A tryptophan, presented on a helix with a pair of arginines farther along, is the most distinctive residue of this site. The target is a DUF6565 domain-containing protein from an uncultured Bacteroides species, and the binder is a nanobody. All structures and binding changes here are a model's predictions, not observations.

Target sequence: MTATKAEYLSHFHAFVEQVKRDHTQYTDSEWEWADKRYDAYTGREYDFYDGTYTKFEKEEIGRLKGAYTKLKIKKAAGDMKEGVKEALSTGKGFLKGLWE

Starting nanobody: QVQLVESGGGLVQSGDSLRLSCTASGRTFSISDAGWYRQAPGKRRELVADILLSGSTYYADSVKGRFTISRDNTKDTVYLQMNSLKPEDTAVYYCNAFFARVARLYWGKGTQVTVSS

Backbone model:
Amino acid sequence: MTATKAEYLSHFHAFVEQVKRDHTQYTDSEWEWADKRYDAYTGREYDFYDGTYTKFEKEEIGRLKGAYTKLKIKKAAGDMKEGVKEALSTGKGFLKGLWE
Amino acid sequence: QVQLVESGGGLVQSGDSLRLSCTASGRTFSISDAGWYRQAPGKRRELVADILLSGSTYYADSVKGRFTISRDNTKDTVYLQMNSLKPEDTAVYYCNAFFARVARLYWGKGTQVTVSS
């Protein structure tokens, strides 16, 4: 059965809510799932209803994209912090070994 | 409480076909989006195929032309038809289903597919 535009918008909203709620528990595999699903919602699903969107609907889609982007920025910042922490820990061990 | 149950896995020869099924039980919400993932030993779980509310599908390059995802909403069931199986397809196959009404993603427990040469 073909979904309606209203159902697509509702599902995209529900998807973003699920990621907002659960992203701190995501492994790399869950992030891959989320990114693939986001790409589908903003690509092939969006394109399916192209030419039918009101201004209000486009604004809502923009809001959902912004919310997801914010989560991706937050993830990238966290990954960078963890990389720095590992680098500092490794460097401490290396220096300690030289000293001894 | 929703449970996803996979079936149809097993041991087959290279070149054989299998059909996996994934059925949702419990509360009777319609499946919105569904996908099949696989995980081989020592590897990350990877997306094999998905099917969205619109009926549009995605396939990983490694399975295009050989695998087909489909669903029967009257049975709350998602299928993966796997043709021309190769040893590289050996993995545990997991389904997932997203239920937008409750904004929840569920994963099945997985079914083993083993393809011998």
């Amino acid at each position: 059965m073909t979904a309606t535009k209203a159902e697509y918008l509702s599902h995209f909203h529900a998807f973003v809510e699920q990621v907002k709620r659960d992203h701190t528990q995501y492994t790399d595999s869950e992030w891959e799932w989320a990114d693939k699903r986001y790409d589908a919602y903003t690509g092939r699903e969006y394109d399916f209803y192209d030419g039918t969107y009101t201004k209000f609907e486009k604004e809502e889609i923009g809001r959902l994209k912004g919310a997801y982007t914010k989560l991706k920025i937050k993830k990238a910042a966290g990954d960078m912090k963890e990389g720095v922490k590992e680098a500092l820990s490794t460097g401490k061990g290396f220096l300690k070994g030289l000293w001894e | 409480q929703v449970q996803l149950v996979e079936s149809g896995g097993g041991l087959v020869q290279s070149g054989d076909s299998l059909r996996l099924s994934c059925t949702a039980s419990g509360r009777t919400f319609s499946i919105s989006d569904a996908g099949w993932y696989r995980q081989a030993p020592g590897k990350r779980r990877e997306l094999v195929a998905d099917i969205l509310l619109s009926g549009s599908t995605y396939y990983a390059d490694s399975v295009k032309g050989r695998f087909t995802i489909s669903r029967d909403n009257t049975k709350d069931t998602v299928y993966l038809q796997m043709n021309s199986l190769k040893p590289e397809d050996t993995a545990v196959y997991y389904c997932n289903a997203f239920f937008a009404r409750v904004a929840r993603l569920y994963w099945g427990k997985g079914t083993q597919v083993t393809v011998s040469s």

Numbering runs sequentially along each chain, without an antibody scheme. Initially, the binder's CDR3 lies along target His11, Ala14, Phe15 and Gln18 and reaches that tryptophan, Trp33. CDR1 and CDR2 face target Arg37, Tyr41, Arg44 and Glu45. Each round mutates the parent sequence, meaning the best design so far.

## Round 1: Phe98Trp + Arg104Lys

With Phe98Trp + Arg104Lys, the predicted verdict for binding is improvement. In CDR3, Phe98 rests against target Ala14, Phe15 and Gln18. The larger indole keeps these neighbors, reaches target His11 and Trp33, and hydrogen-bonds to Gln18. Binder Arg104 sits near the like-charged target Arg21, whereas lysine only grazes Gln18. Binder Ala103 loses its packing on target Ala14. Fuller packing or reduced repulsion could explain the gain, and both mutations enter the parent sequence.

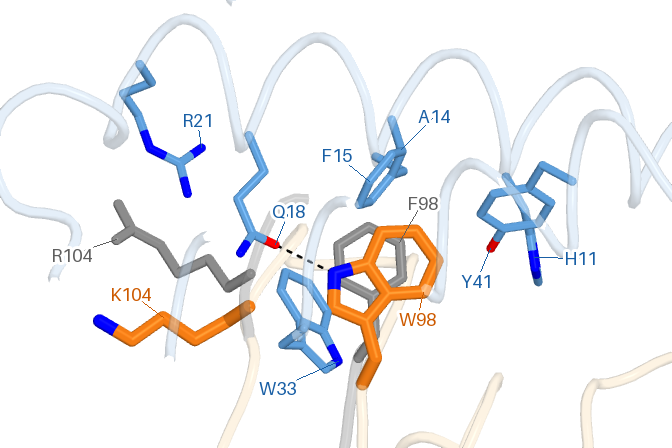
Phe98Trp + Arg104Lys near target His11, Gln18, Arg21 and Trp33, with old side chains gray, new ones orange and target residues blue. The close-ups each come from a single predicted structure, whose polar contacts are dashed; the text counts only contacts that most of the models share.

## Round 2: Thr57Gln + Trp98Asn

Following Thr57Gln + Trp98Asn, the complex is predicted to be far less stable. The model cannot place this binder reliably. Thr57 in CDR2 only brushes target Arg44, so losing the indole between target His11, Phe15 and Trp33 is the likelier cause, though the pair is not separated.

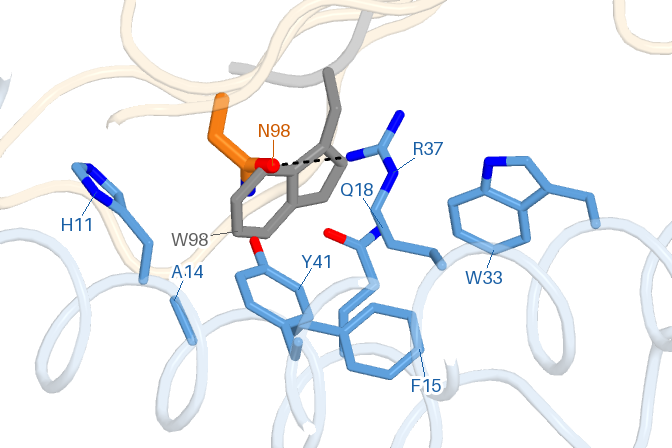
Trp98Asn beside target His11, Phe15, Gln18 and Trp33.

## Round 3: Ala100Gly

Ala100Gly leaves predicted affinity about as it is. Removing this CDR3 methyl reduces packing on target His11 to a graze. Meanwhile, binder Ala103 regains target Ala14, and binder Trp107 hydrogen-bonds to target Glu30, perhaps compensating. The parent sequence keeps alanine.

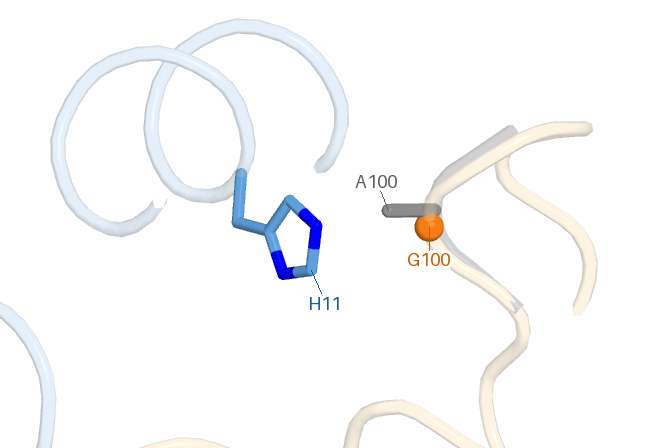
Ala100Gly beside target His11.

## Round 4: Ser54Gln

The computed effect of Ser54Gln is unfavorable for binding. Glutamine retains this CDR2 position's hydrogen bond to target Glu45 and adds packing on Ala3 and Glu45. The contacts do not explain the loss, though immobilizing a longer side chain may carry a cost.

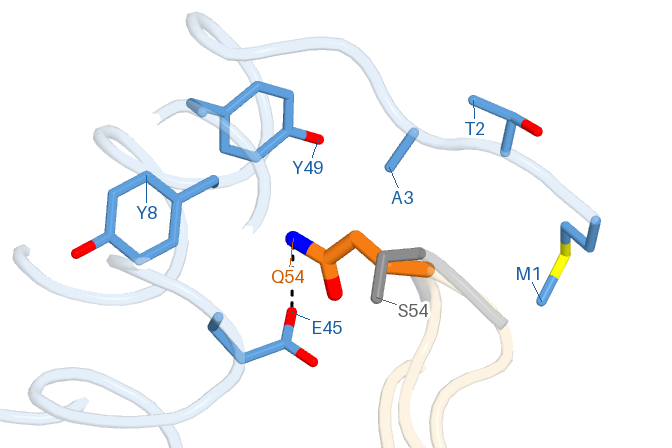
Ser54Gln near target Ala3 and Glu45.

## Round 5: Ser54Gly + Trp98Phe

With Ser54Gly + Trp98Phe, expected affinity falls far below the parent sequence's. Glycine gives up the hydrogen bond to target Glu45 and merely skims Thr2 and Ala3. Phenylalanine still meets target Ala14, Phe15, Gln18 and Trp33, but loses His11 and the hydrogen bond to Gln18. Both changes may contribute.

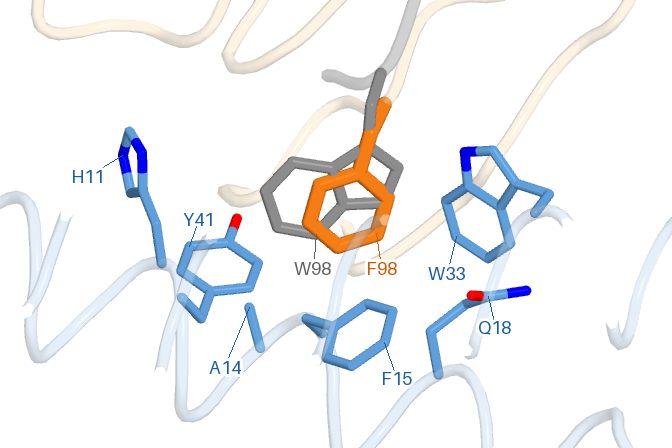
Trp98Phe among target His11, Phe15, Gln18 and Trp33.

## Round 6: Gly55Arg

For Gly55Arg, the model's call on binding is no real difference. Both residues make only glancing contact with target Met1, suggesting that this CDR2 position lies at the rim, with room for a long side chain. Binder Trp107 again hydrogen-bonds to target Glu30. Glycine stays.

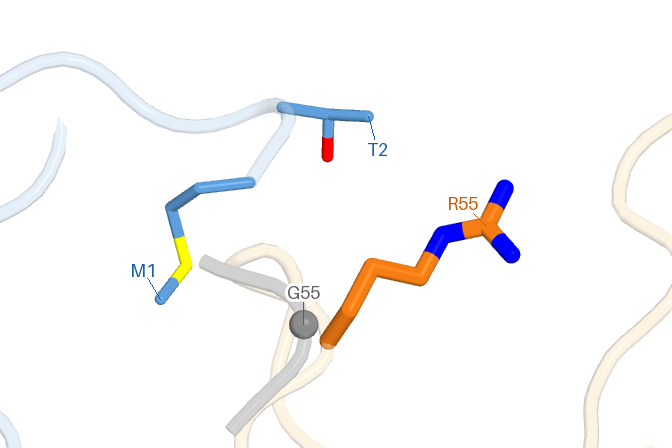
Gly55Arg near target Met1 and Thr2.

## Round 7: Asp50Gln

If Asp50Gln is introduced, the predicted verdict for binding is severe impairment. Asp50 in CDR2 forms salt bridges with target Arg37 and Arg44. Neutral glutamine instead packs on target Trp33, Lys36 and Arg37, hydrogen-bonding to Trp33 and the Lys36 backbone. Other contacts shift, and binder Trp98 loses its hydrogen bond to target Gln18 and its packing on Trp33. The new contacts apparently cannot replace a negative charge between the arginines.

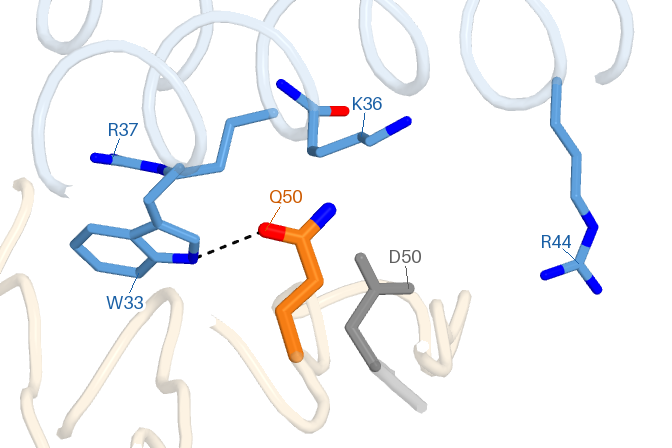
Asp50Gln near target Trp33, Lys36, Arg37 and Arg44.

## Round 8: Leu105Ile

Following Leu105Ile, the modelled complex is less stable. Both isomers pack against target Trp33 from CDR3, so the contacts offer no explanation. Isoleucine's branch near the backbone may fit less comfortably.

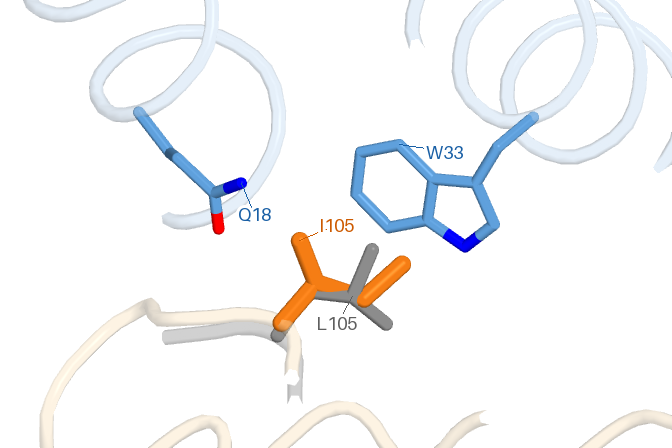
Leu105Ile near target Gln18 and Trp33.

## Round 9: Leu52Glu

Leu52Glu greatly weakens predicted affinity. Leu52 in CDR2 lies against target Arg37, Arg44 and Glu45, whose side chains have nonpolar stems despite their charged tips. With glutamate, no trustworthy binding geometry emerges. It probably sacrifices that packing while crowding negative charge near target Glu45 and binder Asp50.

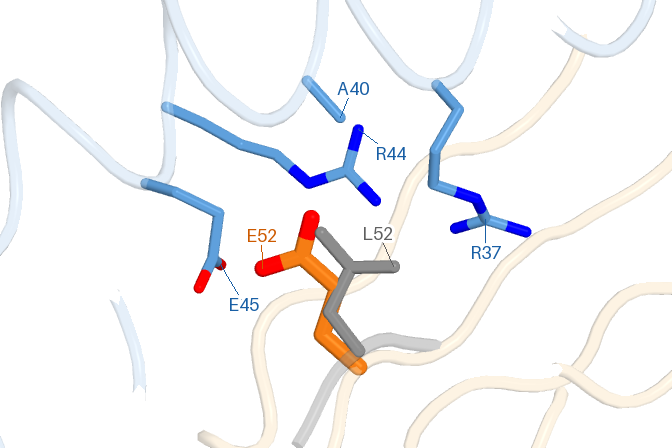
Leu52Glu laid onto the parent sequence's pose, near target Arg37, Arg44 and Glu45.

## Round 10: Asp33Thr

The computed effect of Asp33Thr is strongly unfavorable for binding. Asp33 in CDR1 sits against target Arg37 and hydrogen-bonds to Tyr41, while the threonine variant cannot be docked with confidence. As a lone mutation, it suggests that a small polar group cannot stand in for the carboxylate.

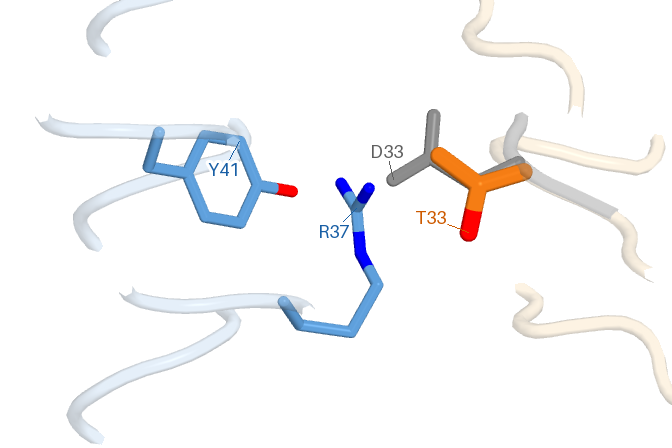
Asp33Thr beside target Arg37 and Tyr41.

## Round 11: Asp33Arg + Ala34Pro

With Asp33Arg + Ala34Pro, expected affinity is greatly diminished. The binder's placement becomes uncertain. Arginine would bring positive charge against target Arg37, and proline, replacing an alanine that hardly reaches Arg37, could distort CDR1. Either might suffice.

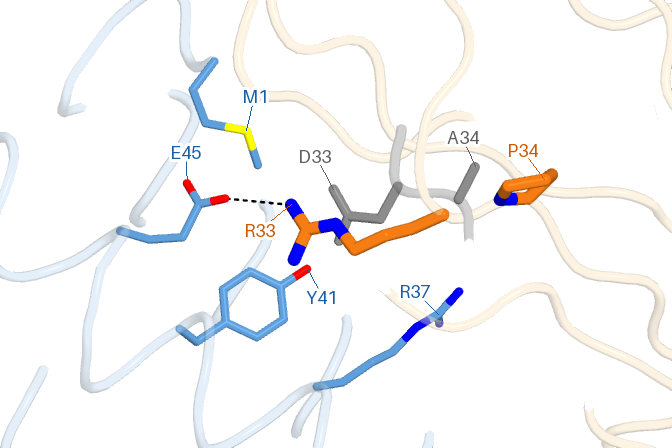
Asp33Arg + Ala34Pro near target Arg37 and Tyr41.

## Round 12: Asp33Gln + Ser56Thr

For Asp33Gln + Ser56Thr, the call on predicted binding is far worse. Again, no dependable complex results. Glutamine removes the charge beside target Arg37, while threonine adds a methyl where Ser56 in CDR2 hydrogen-bonds to target Arg44 and Glu45. Their separate costs are unknown.

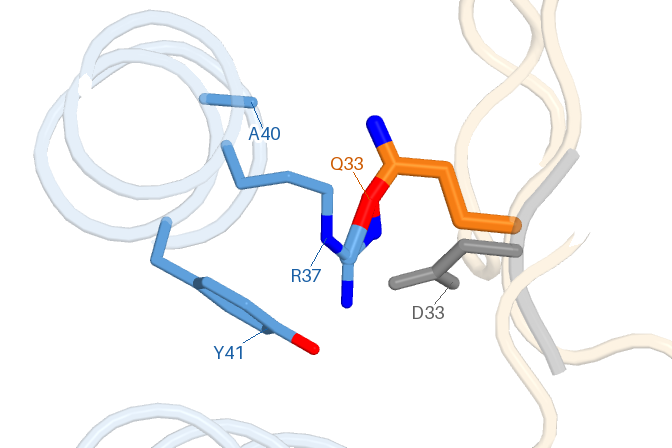
Asp33Gln near target Arg37, Ala40 and Tyr41.

## Round 13: Asp33Glu + Trp98Phe

If Asp33Glu + Trp98Phe is introduced, the model's verdict for binding is major impairment. Glutamate forms a salt bridge with target Arg37 and keeps the Tyr41 hydrogen bond, but binder Ser56 lets go of target Glu45. Phenylalanine again loses target His11 and the Gln18 hydrogen bond. The longer acid may displace CDR2, but its effect cannot be separated from the smaller ring's.

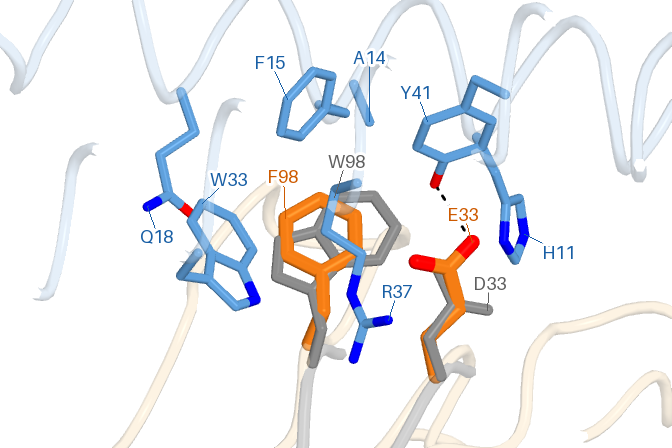
Asp33Glu + Trp98Phe near target His11, Gln18, Arg37 and Tyr41.

## Round 14: Ser54Val

Following Ser54Val, the complex is computed to be much less stable. Valine packs on target Ala3, Glu45 and Tyr49 but cannot hydrogen-bond to the Glu45 carboxylate, and binder Ser56 loses its bond there too. Together with the glutamine and glycine variants, this suggests a need for a side chain both small and polar.

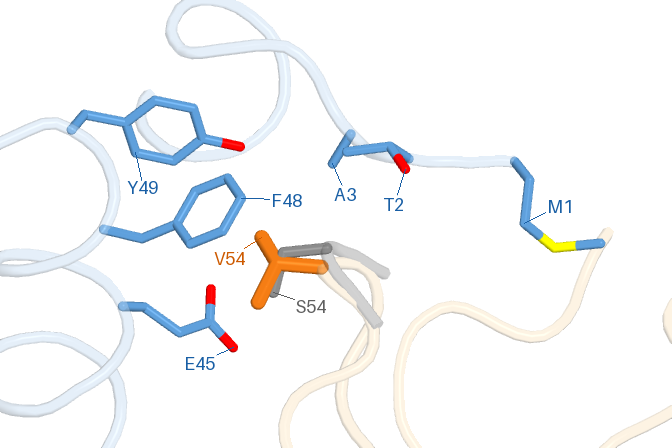
Ser54Val near target Ala3, Glu45 and Tyr49.

## Round 15: Leu52Asn

Leu52Asn sharply weakens modelled affinity. Asparagine contacts and hydrogen-bonds to target Glu45 but abandons Arg37 and Arg44. Binder Asp50 loses its salt bridge to Arg37, and binder Ser54 and Ser56 both release Glu45. Since charged and neutral polar replacements both fare poorly, leucine's nonpolar bulk probably organizes the surrounding network.

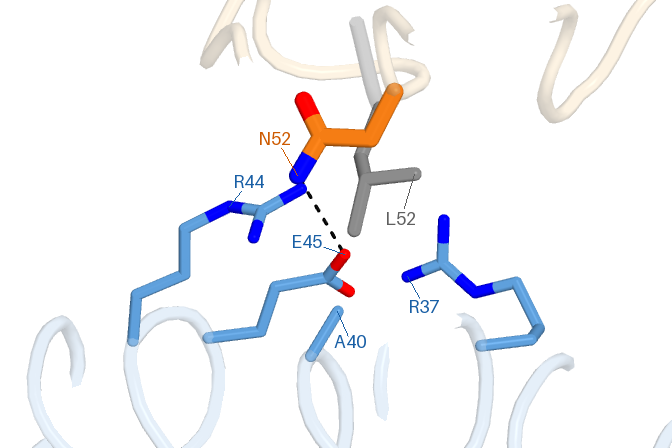
Leu52Asn near target Arg37, Arg44 and Glu45.

## Round 16: Leu53Phe

The predicted effect of Leu53Phe is favorable for binding. In the parent sequence, this CDR2 leucine touches target Ala3 and His11. Phenylalanine keeps them and extends to Glu7, Tyr8, Tyr41 and Glu45, apparently filling a partly aromatic hollow. Binder Trp107 also hydrogen-bonds to target Glu30, although that bond appears in neutral rounds too. Phe53 joins the parent sequence.

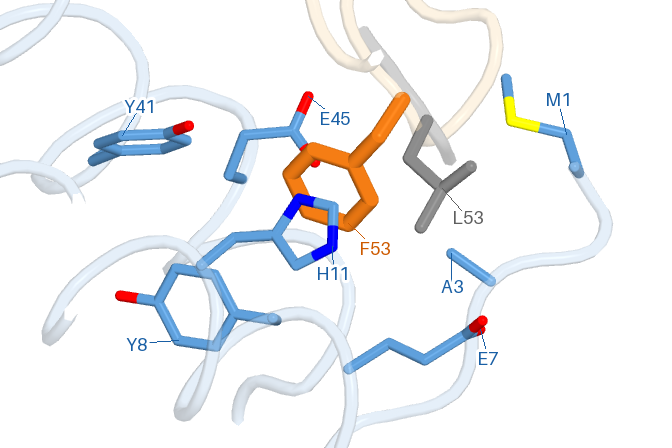
Leu53Phe among target Ala3, Glu7, Tyr8, His11, Tyr41 and Glu45.

## Round 17: Phe99Tyr

With Phe99Tyr, expected affinity improves over the parent sequence. Neither ring makes lasting contact with the target, so the interface does not account for the gain. The added hydroxyl might influence CDR3's shape. Tyr99 is carried forward.

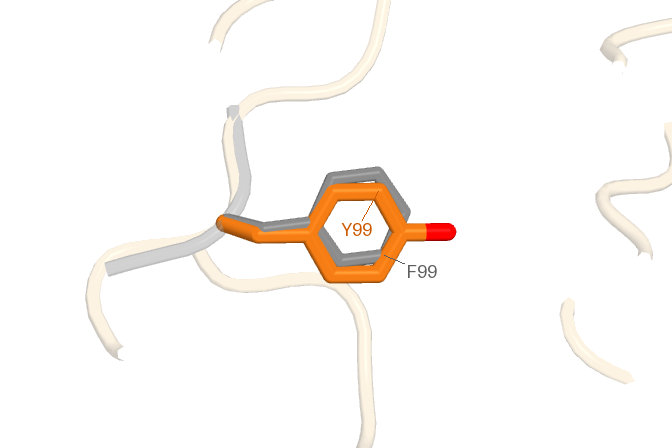
Phe99Tyr, with no target residue close enough to draw.

## Round 18: Asp33Asn + Ala34Val

For Asp33Asn + Ala34Val, the call on computed binding is much worse. The model finds no convincing arrangement. Asp33 now forms a salt bridge with target Arg37 alongside its Tyr41 hydrogen bond, and asparagine keeps the size but removes the charge. That fits the Asp33Thr result, although valine's bulk next door may also matter.

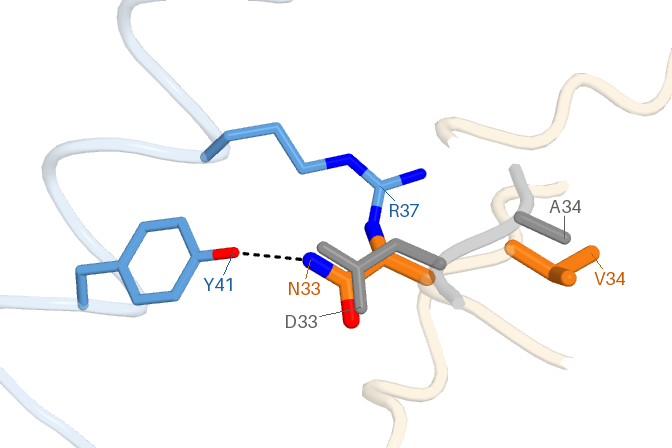
Asp33Asn + Ala34Val near target Arg37 and Tyr41.

## What the target favors

The best design carries Leu53Phe + Phe98Trp + Phe99Tyr + Arg104Lys. It is predicted to bind far better than the starting nanobody, with a confidently modelled interface.

Final sequence: QVQLVESGGGLVQSGDSLRLSCTASGRTFSISDAGWYRQAPGKRRELVADILFSGSTYYADSVKGRFTISRDNTKDTVYLQMNSLKPEDTAVYYCNAWYARVAKLYWGKGTQVTVSS

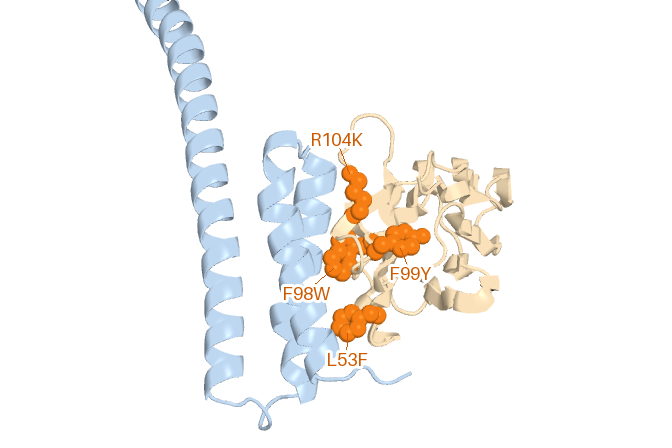
The final complex, with the target pale blue, the binder pale orange and side chains that differ from the start as orange spheres.

The predictions favor short acids at binder positions 33 and 50, facing target Arg37, Tyr41 and Arg44. Beside them, they favor nonpolar Leu52 against the stems of the charged residues, and a small hydroxyl at 54 for target Glu45, supported by binder Ser56.

Large aromatics suit the flanking surfaces: binder Phe53 near target Tyr8, His11 and Tyr41, and binder Trp98 across target His11, Phe15, Gln18 and Trp33. Leucine is preferred to isoleucine at binder 105, and tyrosine at 99 helps for unclear reasons. Binder positions 55 and 100 tolerate the changes tried.

The predictions argue against removing either acid, making position 52 polar, enlarging position 54 and, on evidence from paired mutations only, shrinking Trp98. Extra contacts do not appear to pay when they disrupt the network around target Arg37, Arg44 and Glu45.